Biochemist: The target is a dinitrogenase iron-molybdenum cofactor biosynthesis protein: MRIAIPIMQDNEEAEISPHFGRAPFFAIFDSETKEISFIKNTSEHFGGHGKPAEVIAEQKPDIVFALDMGSKAIAVFESYNIKVKTGECLTLKDVIDSKDMLDELESSCGH

The starting nanobody, numbered sequentially along its chain, is: DVQLQASGGGSVQAGGSLRLSCVASQNLSIGAILGWYRQVPGSQRERVALIRKRRTSYAGSVEGRFTISRDNAKNSIYLQMNNLKPEDSAVYYCRAYGDDDYWGQGTQVTVSS

The two are predicted to dock like this:
Amino acid sequence: MRIAIPIMQDNEEAEISPHFGRAPFFAIFDSETKEISFIKNTSEHFGGHGKPAEVIAEQKPDIVFALDMGSKAIAVFESYNIKVKTGECLTLKDVIDSKDMLDELESSCGH
Amino acid sequence: DVQLQASGGGSVQAGGSLRLSCVASQNLSIGAILGWYRQVPGSQRERVALIRKRRTSYAGSVEGRFTISRDNAKNSIYLQMNNLKPEDSAVYYCRAYGDDDYWGQGTQVTVSS
């Protein structure tokens, strides 16, 4: 299982970013190999990096963790059949330790 | 611009308790992550506790002894520190981050054996 996590630092001690789209980095954790890779968020308007959800979806994670996420980003992940999850987690380690107990993240826009 | 002012530090014997307070100069975003960090001279600042809305995260060394809380009406963040140990002696800093990253000036905690 591969999980993508928005983080504030590009290391294993990272804190979760409160914003998915504006996170400075993302981690991809592979639960089978225990490997973590880091991706710098280059969501600059130049060069087509303005849509972090699509960049992360192309990495083909099974799950994306977020504390909050806009409805447009949720729709992108849904179109790729990627599940968006949340939980009682504020650090990268918290997410890794809790990966089997995560909840569905609901959009703040109408239900 | 937000200013954070930490207080409540002091000297206490091992096994004692202290309550740290951090007051923000204006309302913090409800989605911001708030926290307490500590630093011993010559060491890197370490994360102690985080809170966002009702979610919390603690360093393993303080879990079960420290409790972070937030009072939105008072724009305040608290750290209740129980069963203090000499290893908890440090300058404690409060932090708020989200869109911007703000730090308090710190408050000294000294735990004697």

Structural biologist: Every structure and effect on binding here is a computational prediction, not a measurement.

Biochemist: Does R95N/Y97K reduce the binder's affinity for the target?

Structural biologist: Yes, predicted affinity decreases, so the starting design remains the parent. In CDR3, N95 loses arginine's salt bridge to target E15. K97 forms its own bridge to E15 but gives up tyrosine's packing on target P18. Relocating the positive charge apparently fails to cover those losses.

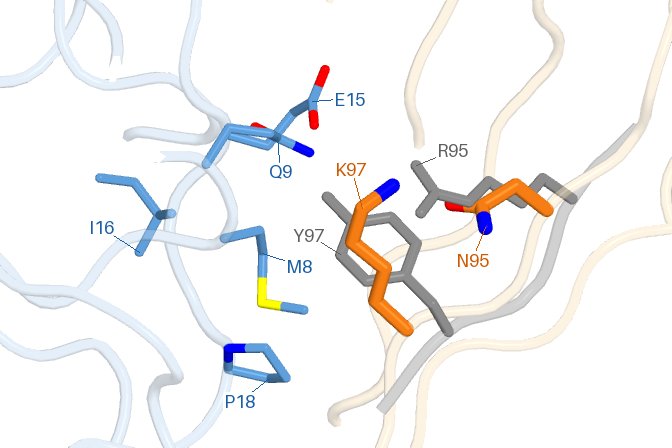
R95N/Y97K beside target M8, Q9, E15, I16 and P18, with old side chains gray, new ones orange and target residues blue. Throughout, dashed lines are the polar contacts of just the one model drawn; some don't hold up in repeat predictions, and the text doesn't count them.

Biochemist: If the parent acquires R54K, which direction would binding move?

Structural biologist: Probably nowhere; predicted binding stays flat, and R54 is retained. Either side chain at this CDR2 position only grazes target E88, and the charge is conserved.

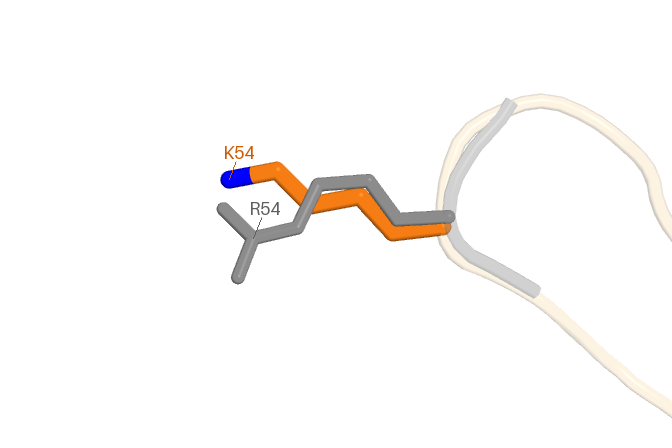
R54K, with no target residue close enough to be drawn.

Biochemist: How would L50E/R52E change engagement with the target?

Structural biologist: It greatly weakens predicted engagement and is dropped. In the parent's CDR2, L50 rests against target L90, and R52 against target L67. The variant cannot be placed reliably, plausibly because carboxylates are costly to bury against leucines.

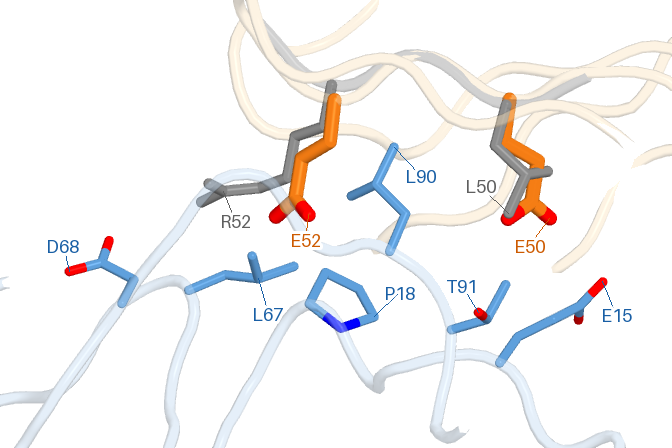
L50E/R52E laid onto the parent's pose, with target E15, P18, L67, D68, L90 and T91.

Biochemist: How does R55Q look for binding?

Structural biologist: Promising: predicted binding improves, making this the parent. In CDR2, Q55 keeps arginine's hydrogen bond to the target's G87 backbone and its packing on E88 and L90, but loses contact with L67 and T86. Binder R52 now also reaches L90. That adjustment may help, though the contacts don't clearly explain the gain.

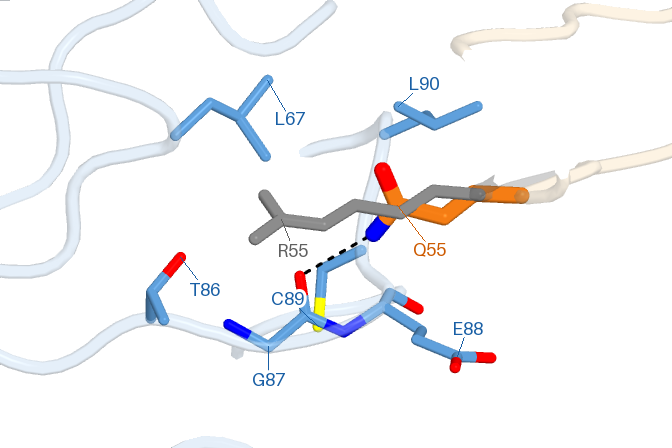
R55Q beside target L67, T86, G87, E88, C89 and L90.

Biochemist: Does the R52Y/T56K variant bind less well than the parent?

Structural biologist: No, it is predicted to bind about as well, and the parent stays. Y52 covers target L67 and L90 as arginine does, while position 56 hardly meets L90 either way. Binder D99 gains packing on target H19, perhaps offsetting binder Q55's lost hold on G87 and L90.

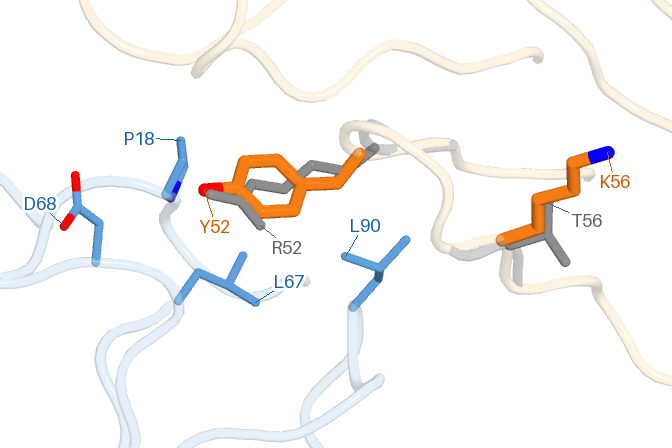
R52Y/T56K beside target P18, L67, D68 and L90.

Biochemist: Does G31A/L50I/S57G/Y97F reduce affinity?

Structural biologist: Yes, predicted affinity falls sharply, so the set is discarded. In CDR2, G57 loses serine's hydrogen bond to target D94 and most of its contact with L90, and framework Y37 stops packing on target E15. I50 and F97 keep their predecessors' partners, while position 31 in CDR1 still only skims target P18. Removing the serine side chain may contribute, but no mutation is isolated.

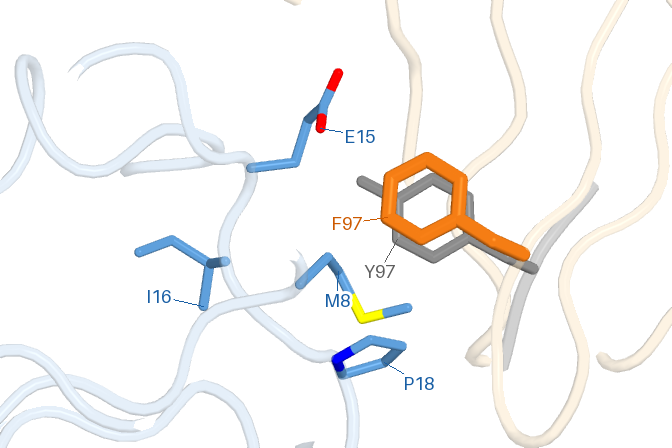
The Y97F mutation of this design, beside target M8, E15, I16 and P18.

Biochemist: Suppose the parent acquires R52Y/Y97F. Which way would binding move?

Structural biologist: Upward, the prediction says, and this becomes the parent. Y52 still lies against target L67 and L90, and F97 keeps target M8 and E15 but leaves P18. Binder D99 gains packing on target H19, while binder Y37 and Q55 lose some contacts. Aromatic rings plausibly suit these largely nonpolar patches, but the contacts don't show why this pair helps.

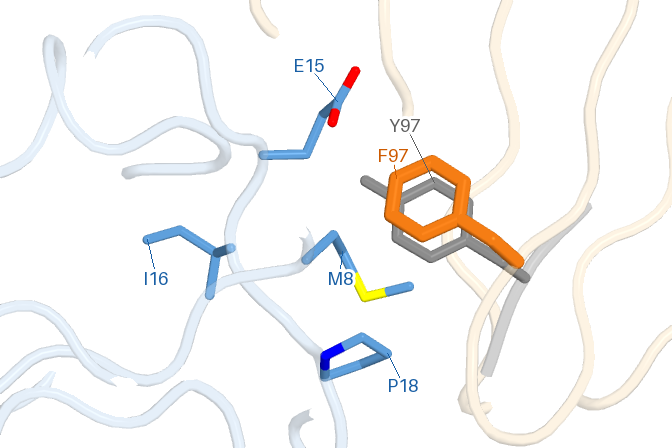
The Y97F mutation of the pair, beside target M8, E15, I16 and P18.

Biochemist: How would I33Q/Y52T/T56A/S57K change engagement?

Structural biologist: It severely weakens modelled engagement, and the parent stands. No dependable bound arrangement emerges. In the parent, I33 of CDR1 meets target P18, Y52 covers target L67 and L90, S57 bonds to target D94, and T56 is peripheral. Losing nonpolar surface at 33 and 52 could matter, but the effects cannot be separated.

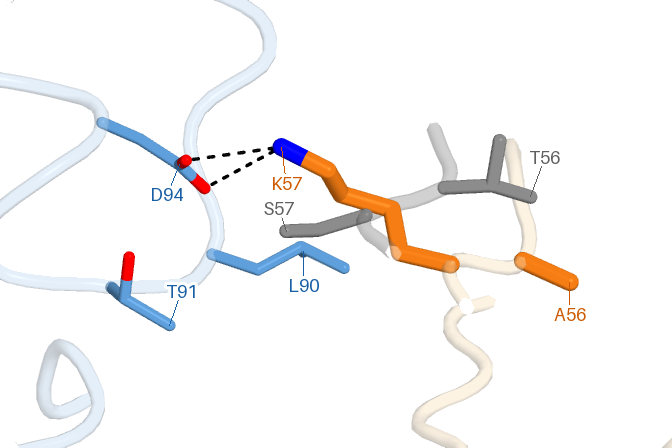
The T56A/S57K mutations of this design, with target L90, T91 and D94.

Biochemist: How does Y52P/T56V look for binding?

Structural biologist: Poor; predicted binding deteriorates greatly, and neither mutation is kept. The binder's placement becomes uncertain. Since T56 only brushes target L90, proline is the likelier cause: it removes the ring lying on target L67 and L90 and may distort the CDR2 backbone.

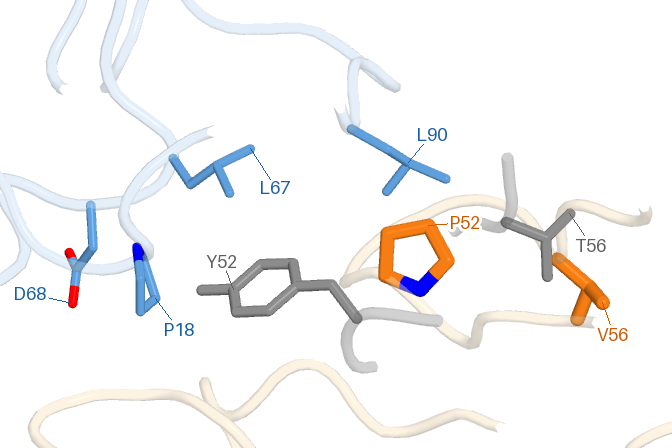
Y52P/T56V with target P18, L67, D68 and L90.

Biochemist: Does G31A alone bind less well than the parent?

Structural biologist: No, about as well in the prediction, and G31 stays. Both residues sit at the fringe of target P18 and H19, where an added methyl seems to matter little. That suggests G31A is not behind the earlier drop with G31A/L50I/S57G/Y97F, although the parent differs.

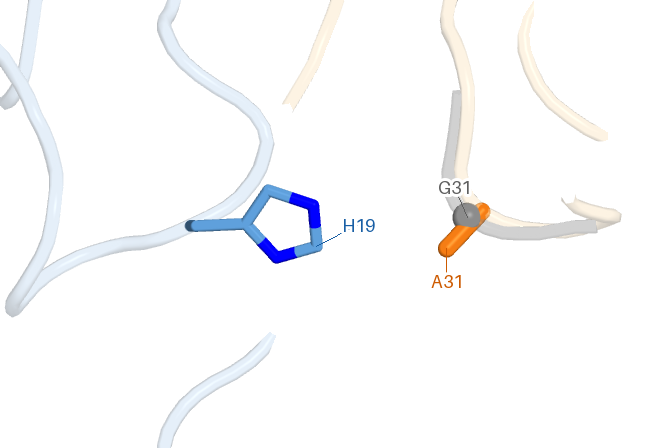
G31A beside target H19.

Biochemist: Does I33E reduce affinity?

Structural biologist: Yes, computed affinity drops steeply, so I33 is retained. Isoleucine sits against target P18, whereas the glutamate variant has no trustworthy docking. A carboxylate probably suits that nonpolar ring poorly and may also be repelled by nearby target E15.

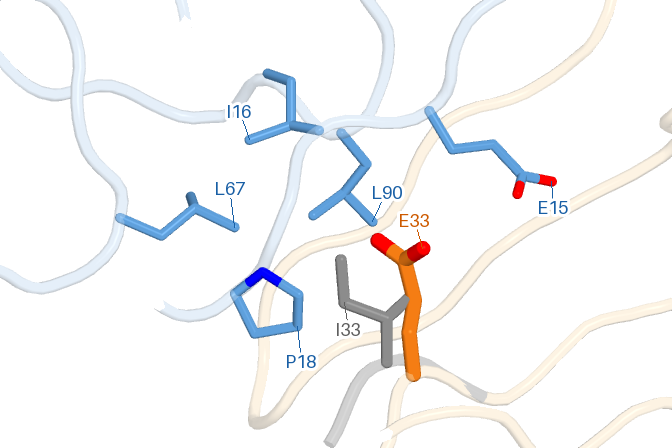
I33E with target E15, I16, P18, L67 and L90.

Biochemist: If the parent takes on Y52I, where would binding go?

Structural biologist: Far downward, by the prediction, so Y52 stays. I52 keeps target L90 but loses L67, and a new hydrogen bond from binder D99 to target H19 does not compensate. Both arginine and tyrosine can span the two leucines, so reach seems to matter more here than hydrophobicity alone.

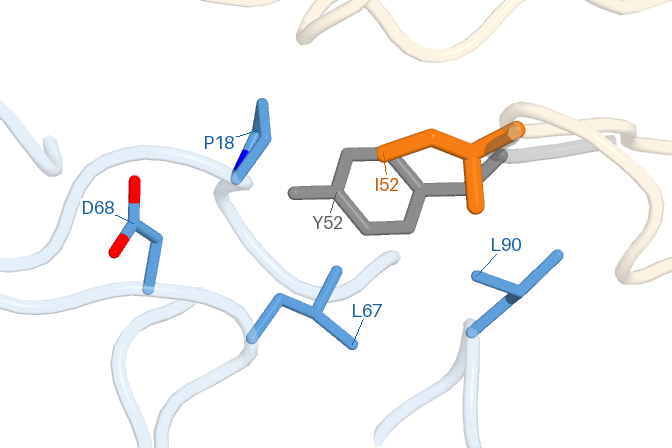
Y52I beside target P18, L67, D68 and L90.

Biochemist: How would I51W/D99T change engagement?

Structural biologist: It leaves predicted engagement about unchanged and is not adopted. Position 51 in CDR2 scarcely reaches target L90, even as tryptophan. In CDR3, D99 packs on target H19 and forms a salt bridge with R22, whereas T99 simply rests against R22. Binder S57 loses its bond to target D94, while Q55 gains one to the target's C89 backbone, so the changes may roughly cancel.

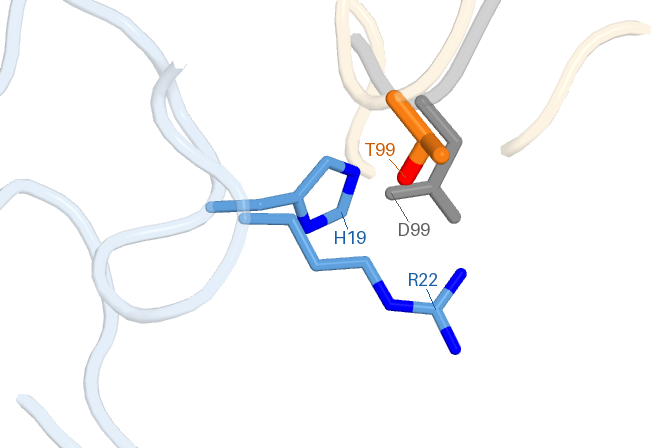
The D99T mutation of the pair, beside target H19 and R22.

Biochemist: How does S57V look for binding?

Structural biologist: Unremarkable, with predicted binding steady and the parent retained. Valine keeps serine's packing on target L90 but cannot hydrogen-bond to D94, and binder D99 gains a bond to target H19. The serine hydroxyl therefore looks dispensable, at least when a side chain still packs there.

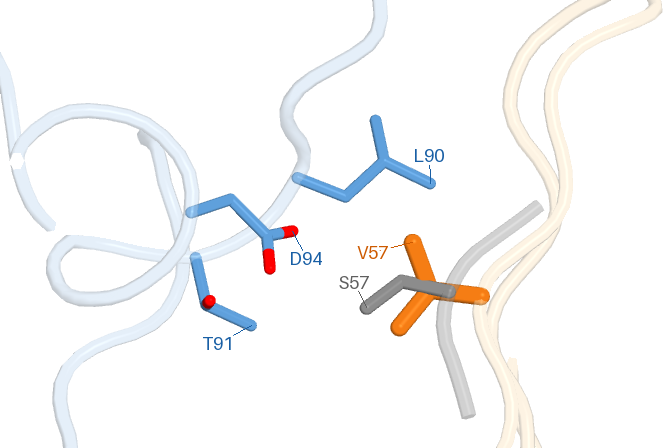
S57V beside target L90, T91 and D94.

Biochemist: Does the Q55Y/G98Y variant bind less well than the parent?

Structural biologist: No, it is predicted to bind better and becomes the parent. Where Q55 leans only on target E88, Y55 spreads across L67, G87, E88 and L90. In CDR3, Y98 replaces a glycine that makes little contact and settles against target P18 and H19. Binder F97 also regains P18, and D99 trades packing on H19 for a hydrogen bond. Both rings plausibly fill unused space, though their shares are unknown.

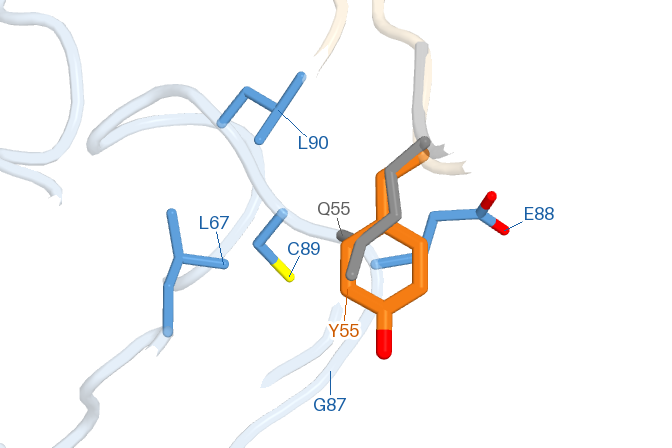
The Q55Y mutation of the pair, beside target L67, G87, E88, C89 and L90.

Biochemist: Does G31N/I33T/I51L/S57K reduce affinity?

Structural biologist: No, predicted affinity increases, and all four mutations carry forward. K57 exchanges serine's contact with target L90 and hydrogen bond to D94 for packing on T91 and D94 and a salt bridge to D94. T33 largely gives up isoleucine's contacts with target P18 and L67, but binder Y52 now reaches P18. Framework R47 leaves target T91, and positions 31 and 51 remain marginal. The new charge pair is an appealing explanation, but S57K is never seen alone and also appears in a much weaker design.

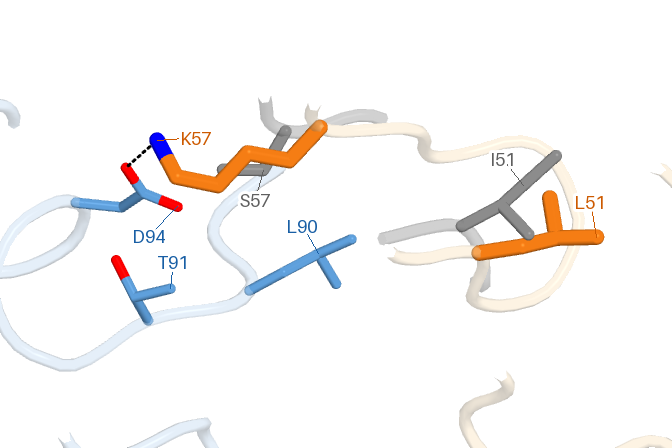
The I51L/S57K mutations of this design, beside target L90, T91 and D94.

Biochemist: With L50I/F97I added to the parent, which direction would binding move?

Structural biologist: Downward is the expectation, so the pair is dropped. I50 keeps target L90, and I97 keeps target M8 and P18, but both lose their packing on E15. New contacts from binder T33 to target P18 and binder D100 to target R22 don't make up the difference. Leucine and phenylalanine may be better shaped to enclose E15.

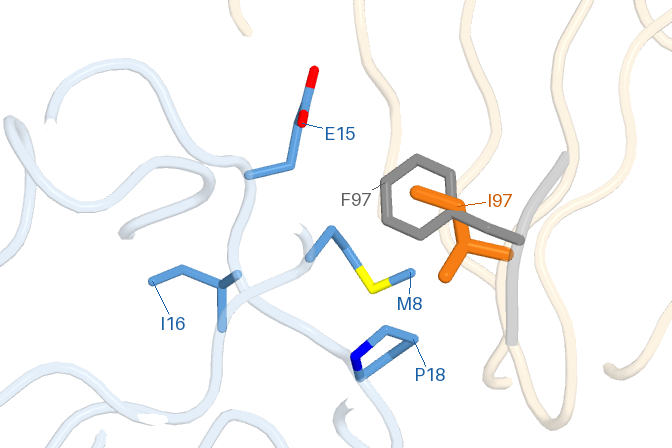
The F97I mutation of the pair, beside target M8, E15, I16 and P18.

Biochemist: Which design is best overall?

Structural biologist: The one carrying G31N/I33T/I51L/R52Y/R55Y/S57K/Y97F/G98Y. It has a confidently modelled interface and is predicted to bind far better than the start.

Its sequence is: DVQLQASGGGSVQAGGSLRLSCVASQNLSINATLGWYRQVPGSQRERVALLYKRYTKYAGSVEGRFTISRDNAKNSIYLQMNNLKPEDSAVYYCRAFYDDDYWGQGTQVTVSS

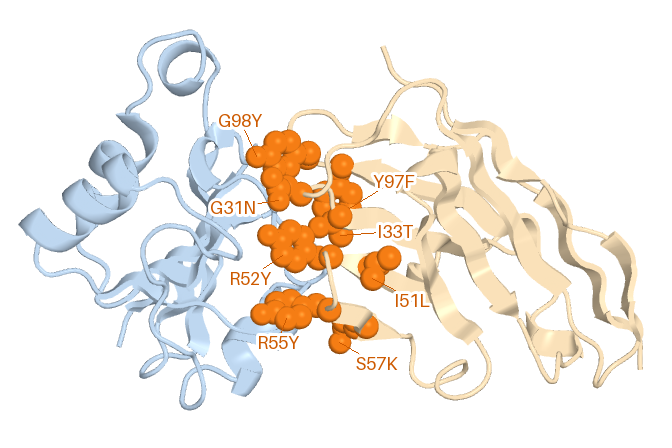
The whole final complex, with the target pale blue, the binder pale orange and side chains that differ from the start as orange spheres.

Biochemist: What does this target want from a binder?

Structural biologist: The predictions favor positive charges facing its acidic residues and broad rings over its nonpolar patches. Target E15 takes salt bridges from binder R47 and R95 and a hydrogen bond from Y37, though none of those positions is varied alone. Target D94 pairs with binder K57, a position where serine and valine also serve.

Over target L67 and L90, they favor leucine at binder position 50, a long side chain such as tyrosine at 52, and tyrosine at 55. Around target M8, P18 and H19, they favor aromatics at 97 and 98, with binder D99 reaching H19 and R22. Binder positions 31, 51, 54 and 56 make little contact and appear tolerant.

The predictions argue most directly against glutamate at 33, where isoleucine or threonine is accommodated, and against shortening 52 to isoleucine. From combined mutations, and so less certainly, they also disfavor acids at 50 and 52, proline or threonine at 52, glycine at 57, isoleucine at 50, and giving up R95 or the ring at 97.